Biochemist: Which surface of the target does this nanobody cover? The target is an HTH gntR-type domain-containing protein from Eubacteriales.

Here is its sequence: MIALDFQSRVPIYEQLVNGIIRLRILGVLTPDEQLPAVRSLAVTLAINPNTVQKAYQLLEEQQIIYSLPGKGSFIKPLENQKLLEMKETSERLKKAAVNAFEKGLPLGESLQIIHEAYERGMKYD

And the starting nanobody: EVQLVESGGGLVQAGESLRLSCAASGSLSSTATMGWYRQPPGKQREGVAAINGRGIIHYAESVKGRFAISKANAKNTVYLQMNSLRPEDTAVYYCKVSQQLVIYWGQGTQVTVSS

Predicted structure:
């Protein structure tokens, strides 16, 4: 399900965000499904509750989840078109990564390319 | 750990009804989401219906108005009432329980709808 890599350079909160998004795109998590309470998930994953809370905050900012005060956090319903676009985009990126591996591009260079692309795409308000 | 036992599948003619059951045993959370997925022949598994711990229900568009999900909390059992069945509803139907970001699947029950 959600697997954390404590040896990764990717921060734990970001791994958690990405894992939940992947499960949503795959349809494993359904709309309005309740997420674990922050402290409960932190115990299960053996991580700091603040890390889980940061992940949940980012997921809410990205419109992946919503919160009901006193009741918890839930998977936000997405438009079918938006979900399909996320699935298609993910598959295209996977295919590009496979091709990069086959052509001998080192993993480190591939990760740097992706990182720079996301930085250039970030919106400044 | 949660174990799931499905029942109620079978062969029916178009327009008929079936009711699927899934009994959950083990440590089921009150916040668990229970639901049904199906895998049509040669296609990927797709969501059909789900009910969360608060009773919020979600249906796939293709089954809305024909299928009804319900839950018997005292029995930790979820049901799928399937009415007005069509040949395209033919699939292996799987029970799913999701809690604490852990997913449990049943072994599946075959539903075949002949024209």
């Amino acid at each position: 399900m959600i697997a954390l890599d404590f040896q990764s350079r990717v921060p734990i909160y970001e791994q958690l965000v990405n894992g939940i998004i992947r499960l949503r795109i795959l349809g494993v998590l359904t709309p309005d499904e309740q997420l674990p309470a922050v402290r409960s998930l932190a115990v299960t994953l053996a991580i700091n509750p603040n890390t889980v809370q940061k992940a949940y905050q980012l997921l809410e900012e990205q419109q992946i989840i919503y919160s009901l005060p006193g009741k918890g956090s839930f998977i936000k319903p997405l438009e079918n078109q938006k979900l399909l676009e996320m699935k298609e985009t993910s598959e295209r990126l996977k295919k590009a990564a496979v091709n990069a591996f086959e052509k001998g591009l080192p993993l480190g260079e591939s990760l740097q390319i992706i990182h720079e692309a996301y930085e250039r795409g970030m919106k400044y308000d | 750990e949660v174990q799931l036992v499905e029942s109620g599948g079978g062969l029916v003619q178009a327009g008929e009804s079936l009711r699927l059951s899934c009994a959950a045993s083990g440590s089921l959370s009150s916040t668990a989401t229970m639901g049904w997925y199906r895998q049509p022949p040669g296609k990927q598994r797709e969501g059909v219906a789900a009910i969360n711990g608060r009773g919020i229900i979600h249906y796939a568009e293709s089954v809305k108005g024909r299928f009804a999900i319900s839950k018997a909390n005292a029995k930790n059992t979820v049901y799928l009432q399937m009415n007005s069945l069509r040949p395209e509803d033919t699939a292996v139907y799987y029970c799913k329980v999701s809690q604490q970001l852990v997913i449990y699947w049943g072994q599946g029950t075959q539903v075949t709808v002949s024209s």

Structural biologist: Mostly a loop running from target Gly27 to Pro36, with the acidic Asp32 and Glu33 along it. On one side is a hydrophobic patch including target Ile2, Leu29 and Leu41, and on the other are the strand residues Lys71 and Phe74. Numbering is sequential along each chain, with no antibody scheme. All structures and binding effects here are model predictions, so experiments might show something different.

Biochemist: What does T31S, in the binder's CDR1, do?

Structural biologist: It ties with the starting design in silico. Binder Thr31 rests against target Gln34, while serine, a methyl group smaller, only grazes it. Binder Arg54 gains a hydrogen bond to target Tyr66, with no net benefit. The starting design remains the reference, meaning the best so far, on which each mutant is built.

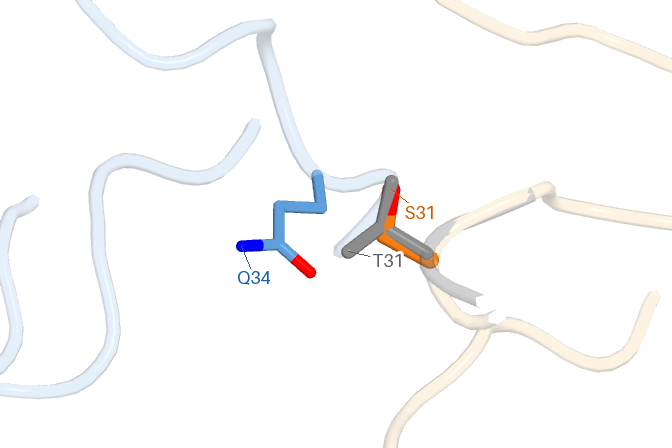
T31S beside target Gln34, with the old side chain gray, the new one orange and the target blue. Only one of the repeated predictions is pictured each time, with dashes for its possible hydrogen bonds; a bond that most other predictions lack is treated as absent in the text.

Biochemist: And K96L, in CDR3?

Structural biologist: That mutant is inferior by the score. Binder Lys96 forms a salt bridge with target Glu33 and a hydrogen bond to the backbone of target Val28. A leucine side chain can make neither, and the mutant has no reliable placement on the target. Losing all polarity here may be the cost.

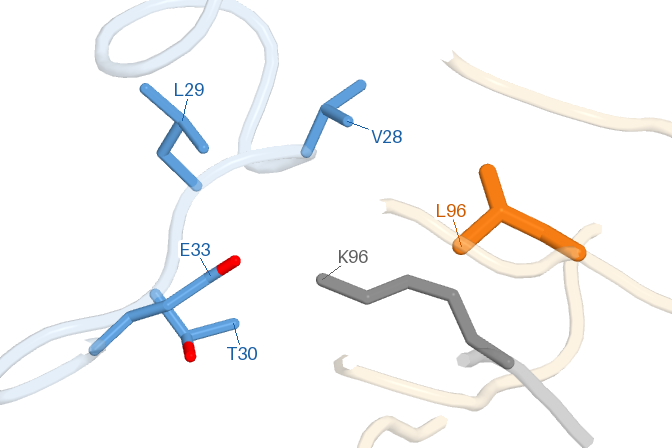
K96L with target Val28, Leu29, Thr30 and Glu33.

Biochemist: What about R54I+S98G, spanning CDR2 and CDR3?

Structural biologist: The pair outperforms the reference in silico and replaces it. Binder Arg54 lies against target Phe74 but holds its positive charge near target Lys71. Isoleucine contacts both, presumably without that repulsion. Gly98 gives up the serine's hydrogen bond to target Glu33.

Elsewhere, binder Thr33 gains a hydrogen bond to the target's Gln34 backbone, binder Tyr37 loses one to the Gly27 backbone, and binder Ala50 leaves target Thr30. Charge relief is a plausible explanation, but neither mutation appears alone, so neither can take the credit.

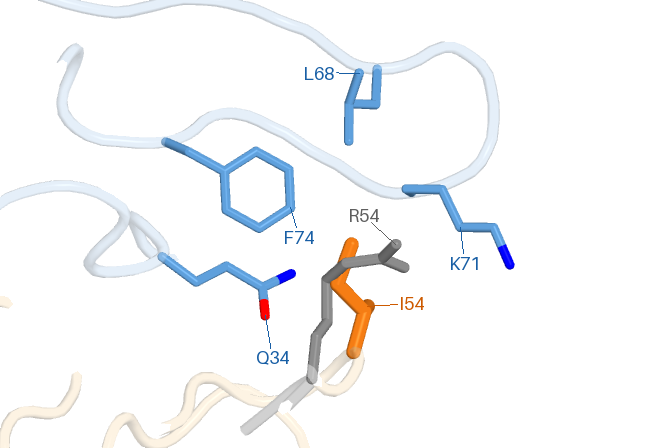
R54I with target Gln34, Leu68, Lys71 and Phe74.

Biochemist: With those two carried forward, how does T33R fare?

Structural biologist: It underperforms heavily in silico. Binder Thr33, in CDR1, sits against target Glu33 and bonds to the Gln34 backbone. Arginine might seem a natural partner for glutamate, yet no dependable complex emerges. It may be too long for a position so close to the loop.

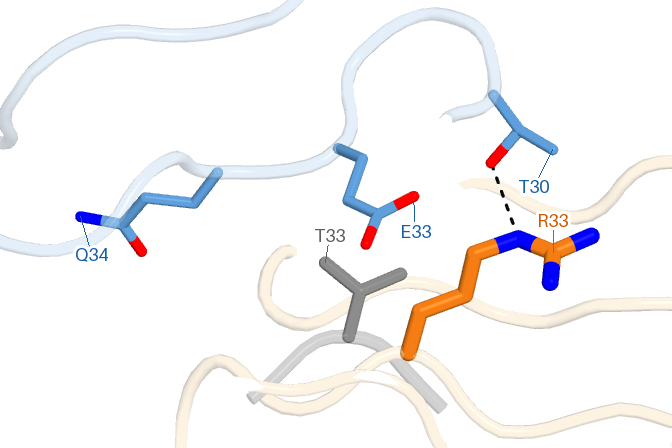
T33R with target Thr30, Glu33 and Gln34.

Biochemist: What happens with L101Y in CDR3?

Structural biologist: By the score, it is far inferior to the reference. Binder Leu101 nestles among target Ile2, Ile20, Leu29, Pro36 and Leu41, all nonpolar. With tyrosine, the binding arrangement is uncertain. That patch probably accommodates an aliphatic side chain more readily than a rigid ring tipped with a hydroxyl.

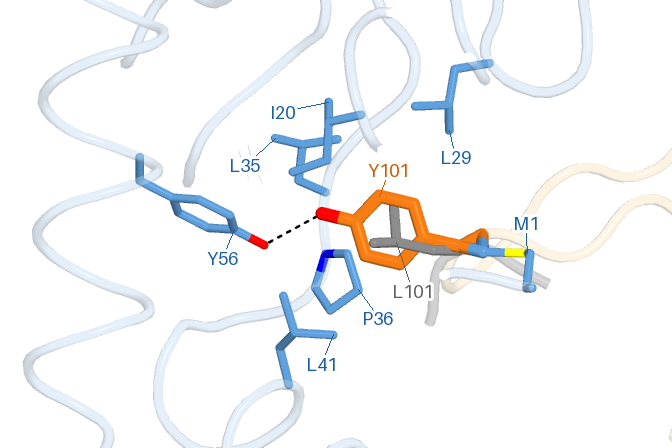
L101Y with target residues including Ile20, Leu29, Pro36 and Leu41.

Biochemist: And N52Y, in CDR2?

Structural biologist: This one underperforms in silico by a wide margin. Binder Asn52 hydrogen-bonds to the backbone of target Asp32 and touches target Phe74. The tyrosine mutant cannot be placed with confidence, and I infer that the large ring is unable to reproduce the short amide's link to the backbone.

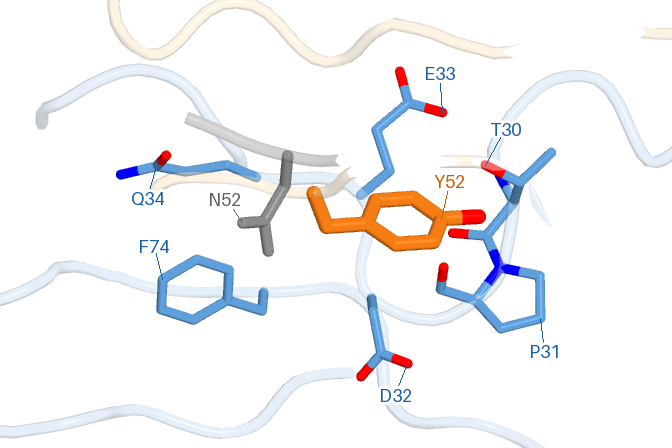
N52Y laid onto the earlier design's pose, near target Asp32, Glu33 and Phe74.

Biochemist: How about T31V+G53F?

Structural biologist: Together they are far inferior by the score. Binder Thr31 leans on target Gln34, which binder Gly53 just brushes, and the double mutant has no trustworthy pose. Phenylalanine could crowd the interface, or valine could lack a useful hydroxyl, but the two effects cannot be separated.

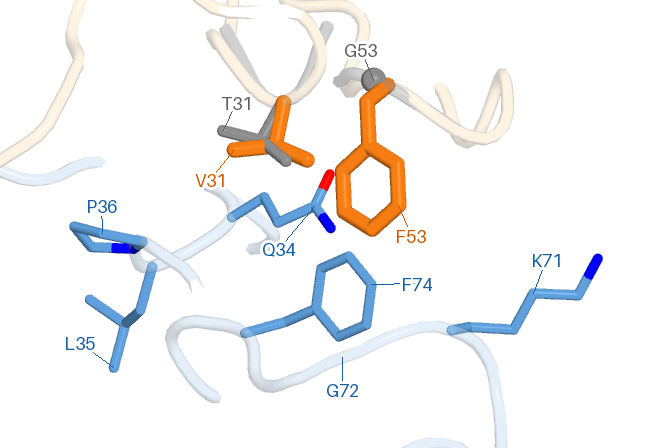
T31V+G53F laid onto the earlier design's pose, near target Gln34, Pro36, Lys71 and Phe74.

Biochemist: What does T33N give?

Structural biologist: An essentially unchanged result in silico, so the reference keeps Thr33. Asparagine preserves both the contact with target Glu33 and the hydrogen bond to the Gln34 backbone, and adds some packing against Gln34. Another small, neutral, polar residue seems able to do the same job.

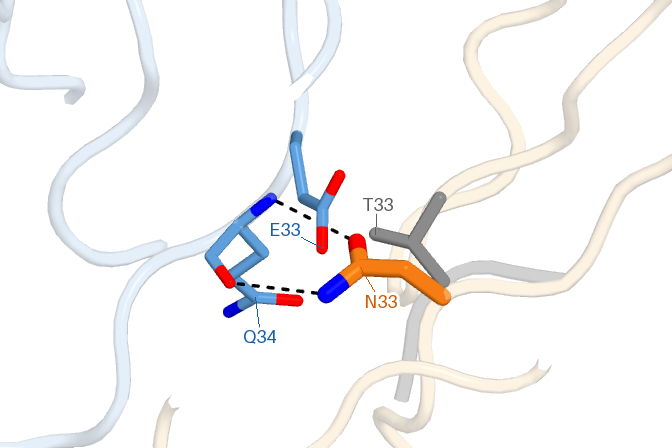
T33N with target Glu33 and Gln34.

Biochemist: And N52F?

Structural biologist: In silico, it greatly underperforms the reference. Phenylalanine has no polar group to replace the bond from binder Asn52 to the target's Asp32 backbone, and the prediction settles on no clear complex. Tyrosine behaves alike, so its hydroxyl is unlikely to be the main trouble.

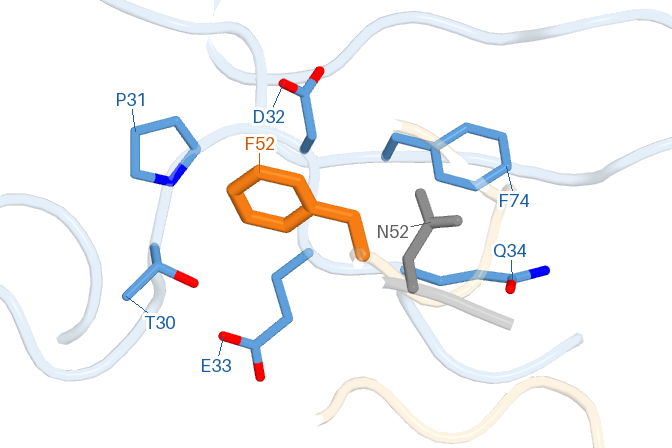
N52F laid onto the earlier design's pose, near target Pro31, Asp32 and Phe74.

Biochemist: Where does K96H come out?

Structural biologist: It is far superior by the score and becomes the reference. Lysine's salt bridge to target Glu33 and its bond to the Val28 backbone both disappear, and histidine only skims target Thr30. Binder Tyr37 regains its bond to the target's Gly27 backbone, while binder Thr33 loses its bond to Gln34 and binder Leu101 loses touch with Ile20.

These contacts do not explain so large a gain. Perhaps histidine avoids the cost of partly burying a charge while keeping polarity that leucine lacks, although K96L is built on a different background.

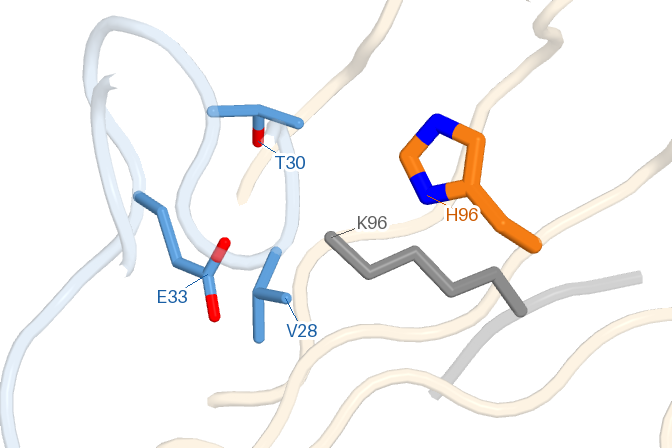
K96H with target Val28, Thr30 and Glu33.

Biochemist: With His96 in place, what does N52L do?

Structural biologist: The mutant is much inferior by the score. Binder Asn52 still bonds to the target's Asp32 backbone in the reference, whereas leucine leaves the docking unresolved. Since leucine is fairly close to asparagine in size, this suggests that the amide itself matters.

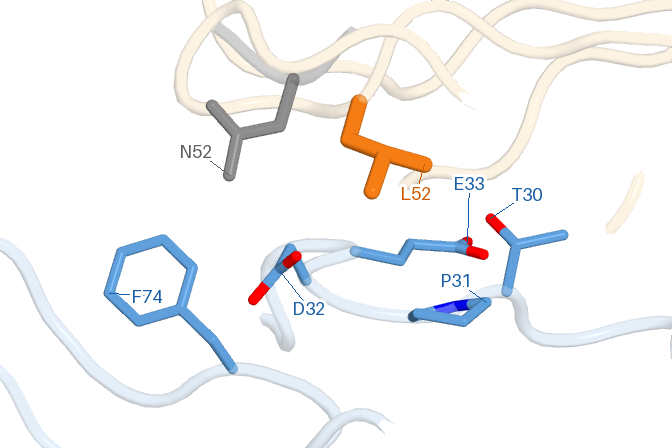
N52L with target Thr30 through Glu33, and Phe74.

Biochemist: And N52Q?

Structural biologist: It underperforms sharply in silico. Glutamine keeps the amide that asparagine offers to the target's Asp32 backbone, but sets it one methylene farther out, and no convincing bound arrangement results. The site appears to require a particular reach as well as the chemistry.

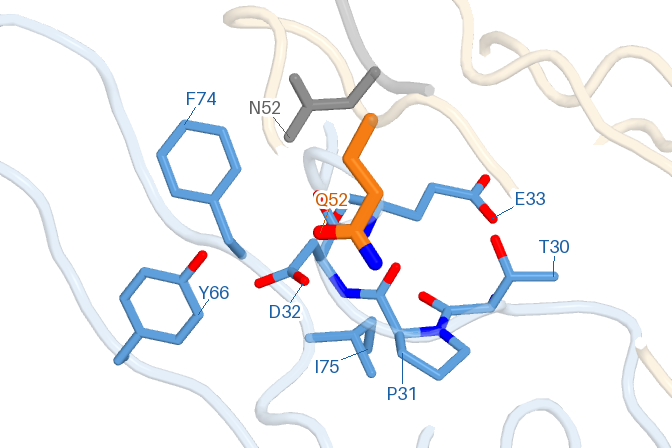
N52Q laid onto the earlier design's pose, near target Asp32, Tyr66 and Phe74.

Biochemist: What comes of T33R+L101W?

Structural biologist: The combination is inferior by the score, and by a long way. In the reference, binder Thr33 meets target Glu33, and binder Leu101 covers target Ile2, Leu29, Pro36 and Leu41. The mutant's contacts are too uncertain to read. T33R alone is already very costly on an earlier reference, so tryptophan's share is unknown.

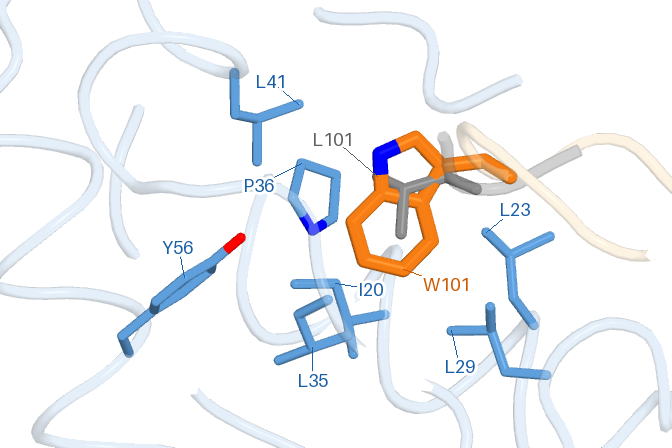
L101W with target residues including Leu23, Leu29, Pro36 and Leu41.

Biochemist: How does H58N, in CDR2, compare?

Structural biologist: It outperforms the reference in silico and is carried forward. Binder His58 rests on target Pro31, whereas asparagine hydrogen-bonds to target Asp32. A neutral hydrogen-bond donor suits that acidic residue, which may account for the gain, even though binder Tyr37 again loses its bond to the target's Gly27 backbone.

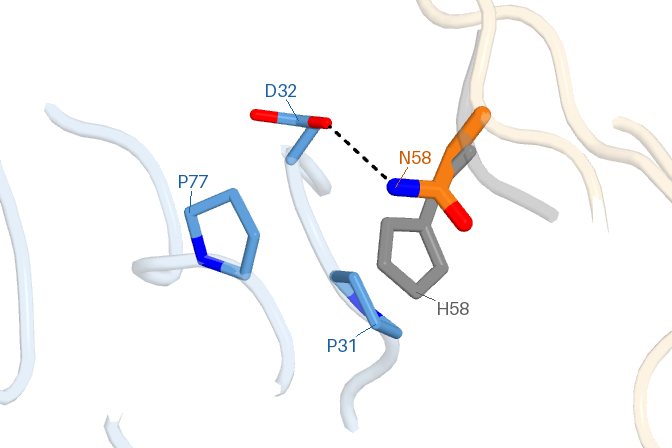
H58N with target Pro31, Asp32 and Pro77.

Biochemist: What about I57S+Q100N?

Structural biologist: The score puts it level with the reference, which stays. Binder position 57 makes no lasting target contact as either residue. Binder Gln100 by now only lightly touches target Pro36 and Ser40, and asparagine keeps just the faint Pro36 contact. Binder Leu101 picks up target Leu23, without evident benefit.

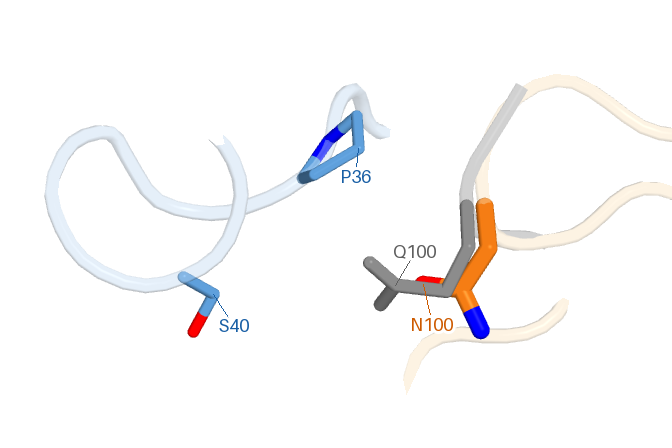
Q100N with target Pro36 and Ser40.

Biochemist: And I57S by itself?

Structural biologist: It makes no appreciable difference in silico and is not kept. Neither isoleucine nor serine steadily engages the target from this CDR2 position, which probably explains the tolerance. It also suggests that Q100N is close to neutral in the pair.

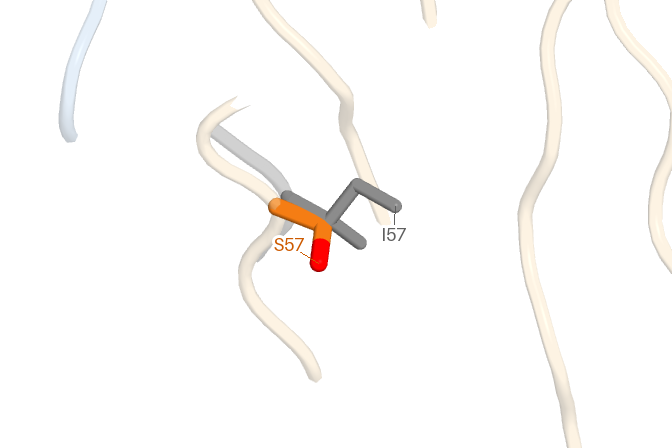
I57S, with no target residue close enough to be drawn.

Biochemist: What does T33I do?

Structural biologist: It underperforms the reference severely in silico. Binder Thr33 lies against target Glu33, but with isoleucine the nanobody has no well-defined position. Both residues branch at the beta carbon, so the likely problem is added bulk or the lost hydroxyl beside a polar loop.

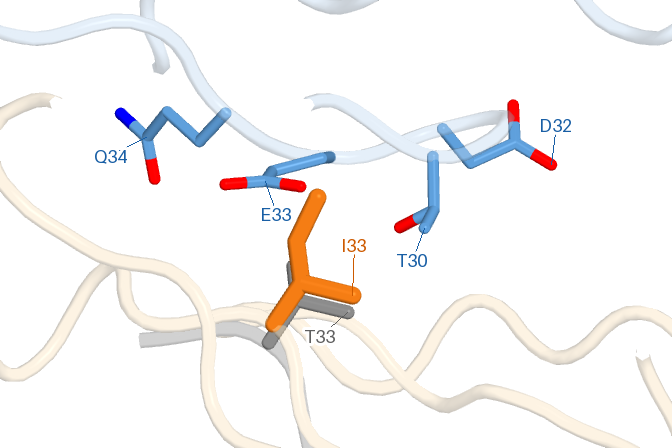
T33I laid onto the earlier design's pose, near target Thr30, Asp32, Glu33 and Gln34.

Biochemist: Which design is best overall?

Structural biologist: The one carrying R54I+H58N+K96H+S98G. It is far superior to the start by the score, and its interface is predicted with confidence.

Its sequence is: EVQLVESGGGLVQAGESLRLSCAASGSLSSTATMGWYRQPPGKQREGVAAINGIGIINYAESVKGRFAISKANAKNTVYLQMNSLRPEDTAVYYCHVGQQLVIYWGQGTQVTVSS

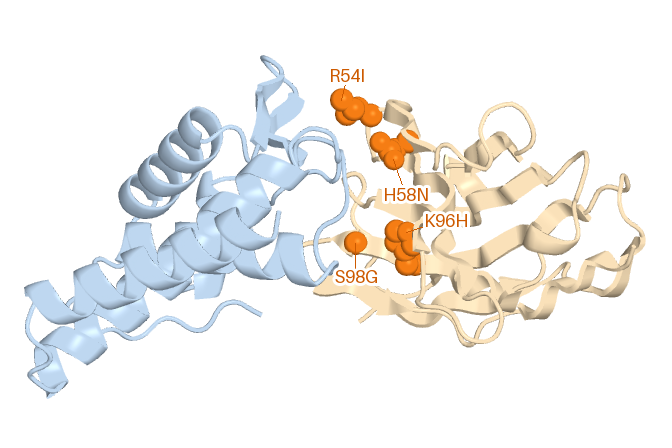
The whole final complex, with the target pale blue, the binder pale orange and side chains that differ from the start as orange spheres.

Biochemist: So what does this target want from a binder?

Structural biologist: The predictions favor compact, neutral polar side chains along the acidic loop, with aliphatic ones on either side. Binder Asn52 and Asn58 hydrogen-bond to target Asp32, which binder Ile56 also contacts. Threonine or asparagine at binder position 33 suits target Glu33, and threonine or serine at 31 suits Gln34. On the flanks, binder Leu101 occupies the hydrophobic patch, Ile103 covers target Val28, and Ile54, introduced together with Gly98, meets target Lys71 and Phe74. Binder Tyr37 rests on target Thr30, and histidine is favored nearby at 96, for reasons that remain unclear.

On the binder, the predictions argue against replacing Asn52, even with glutamine, and against arginine or isoleucine at 33, leucine at 96, tyrosine at 101 and the T31V+G53F pair. Although the loop is acidic, the favored design meets it with short hydrogen-bonding side chains and no salt bridge.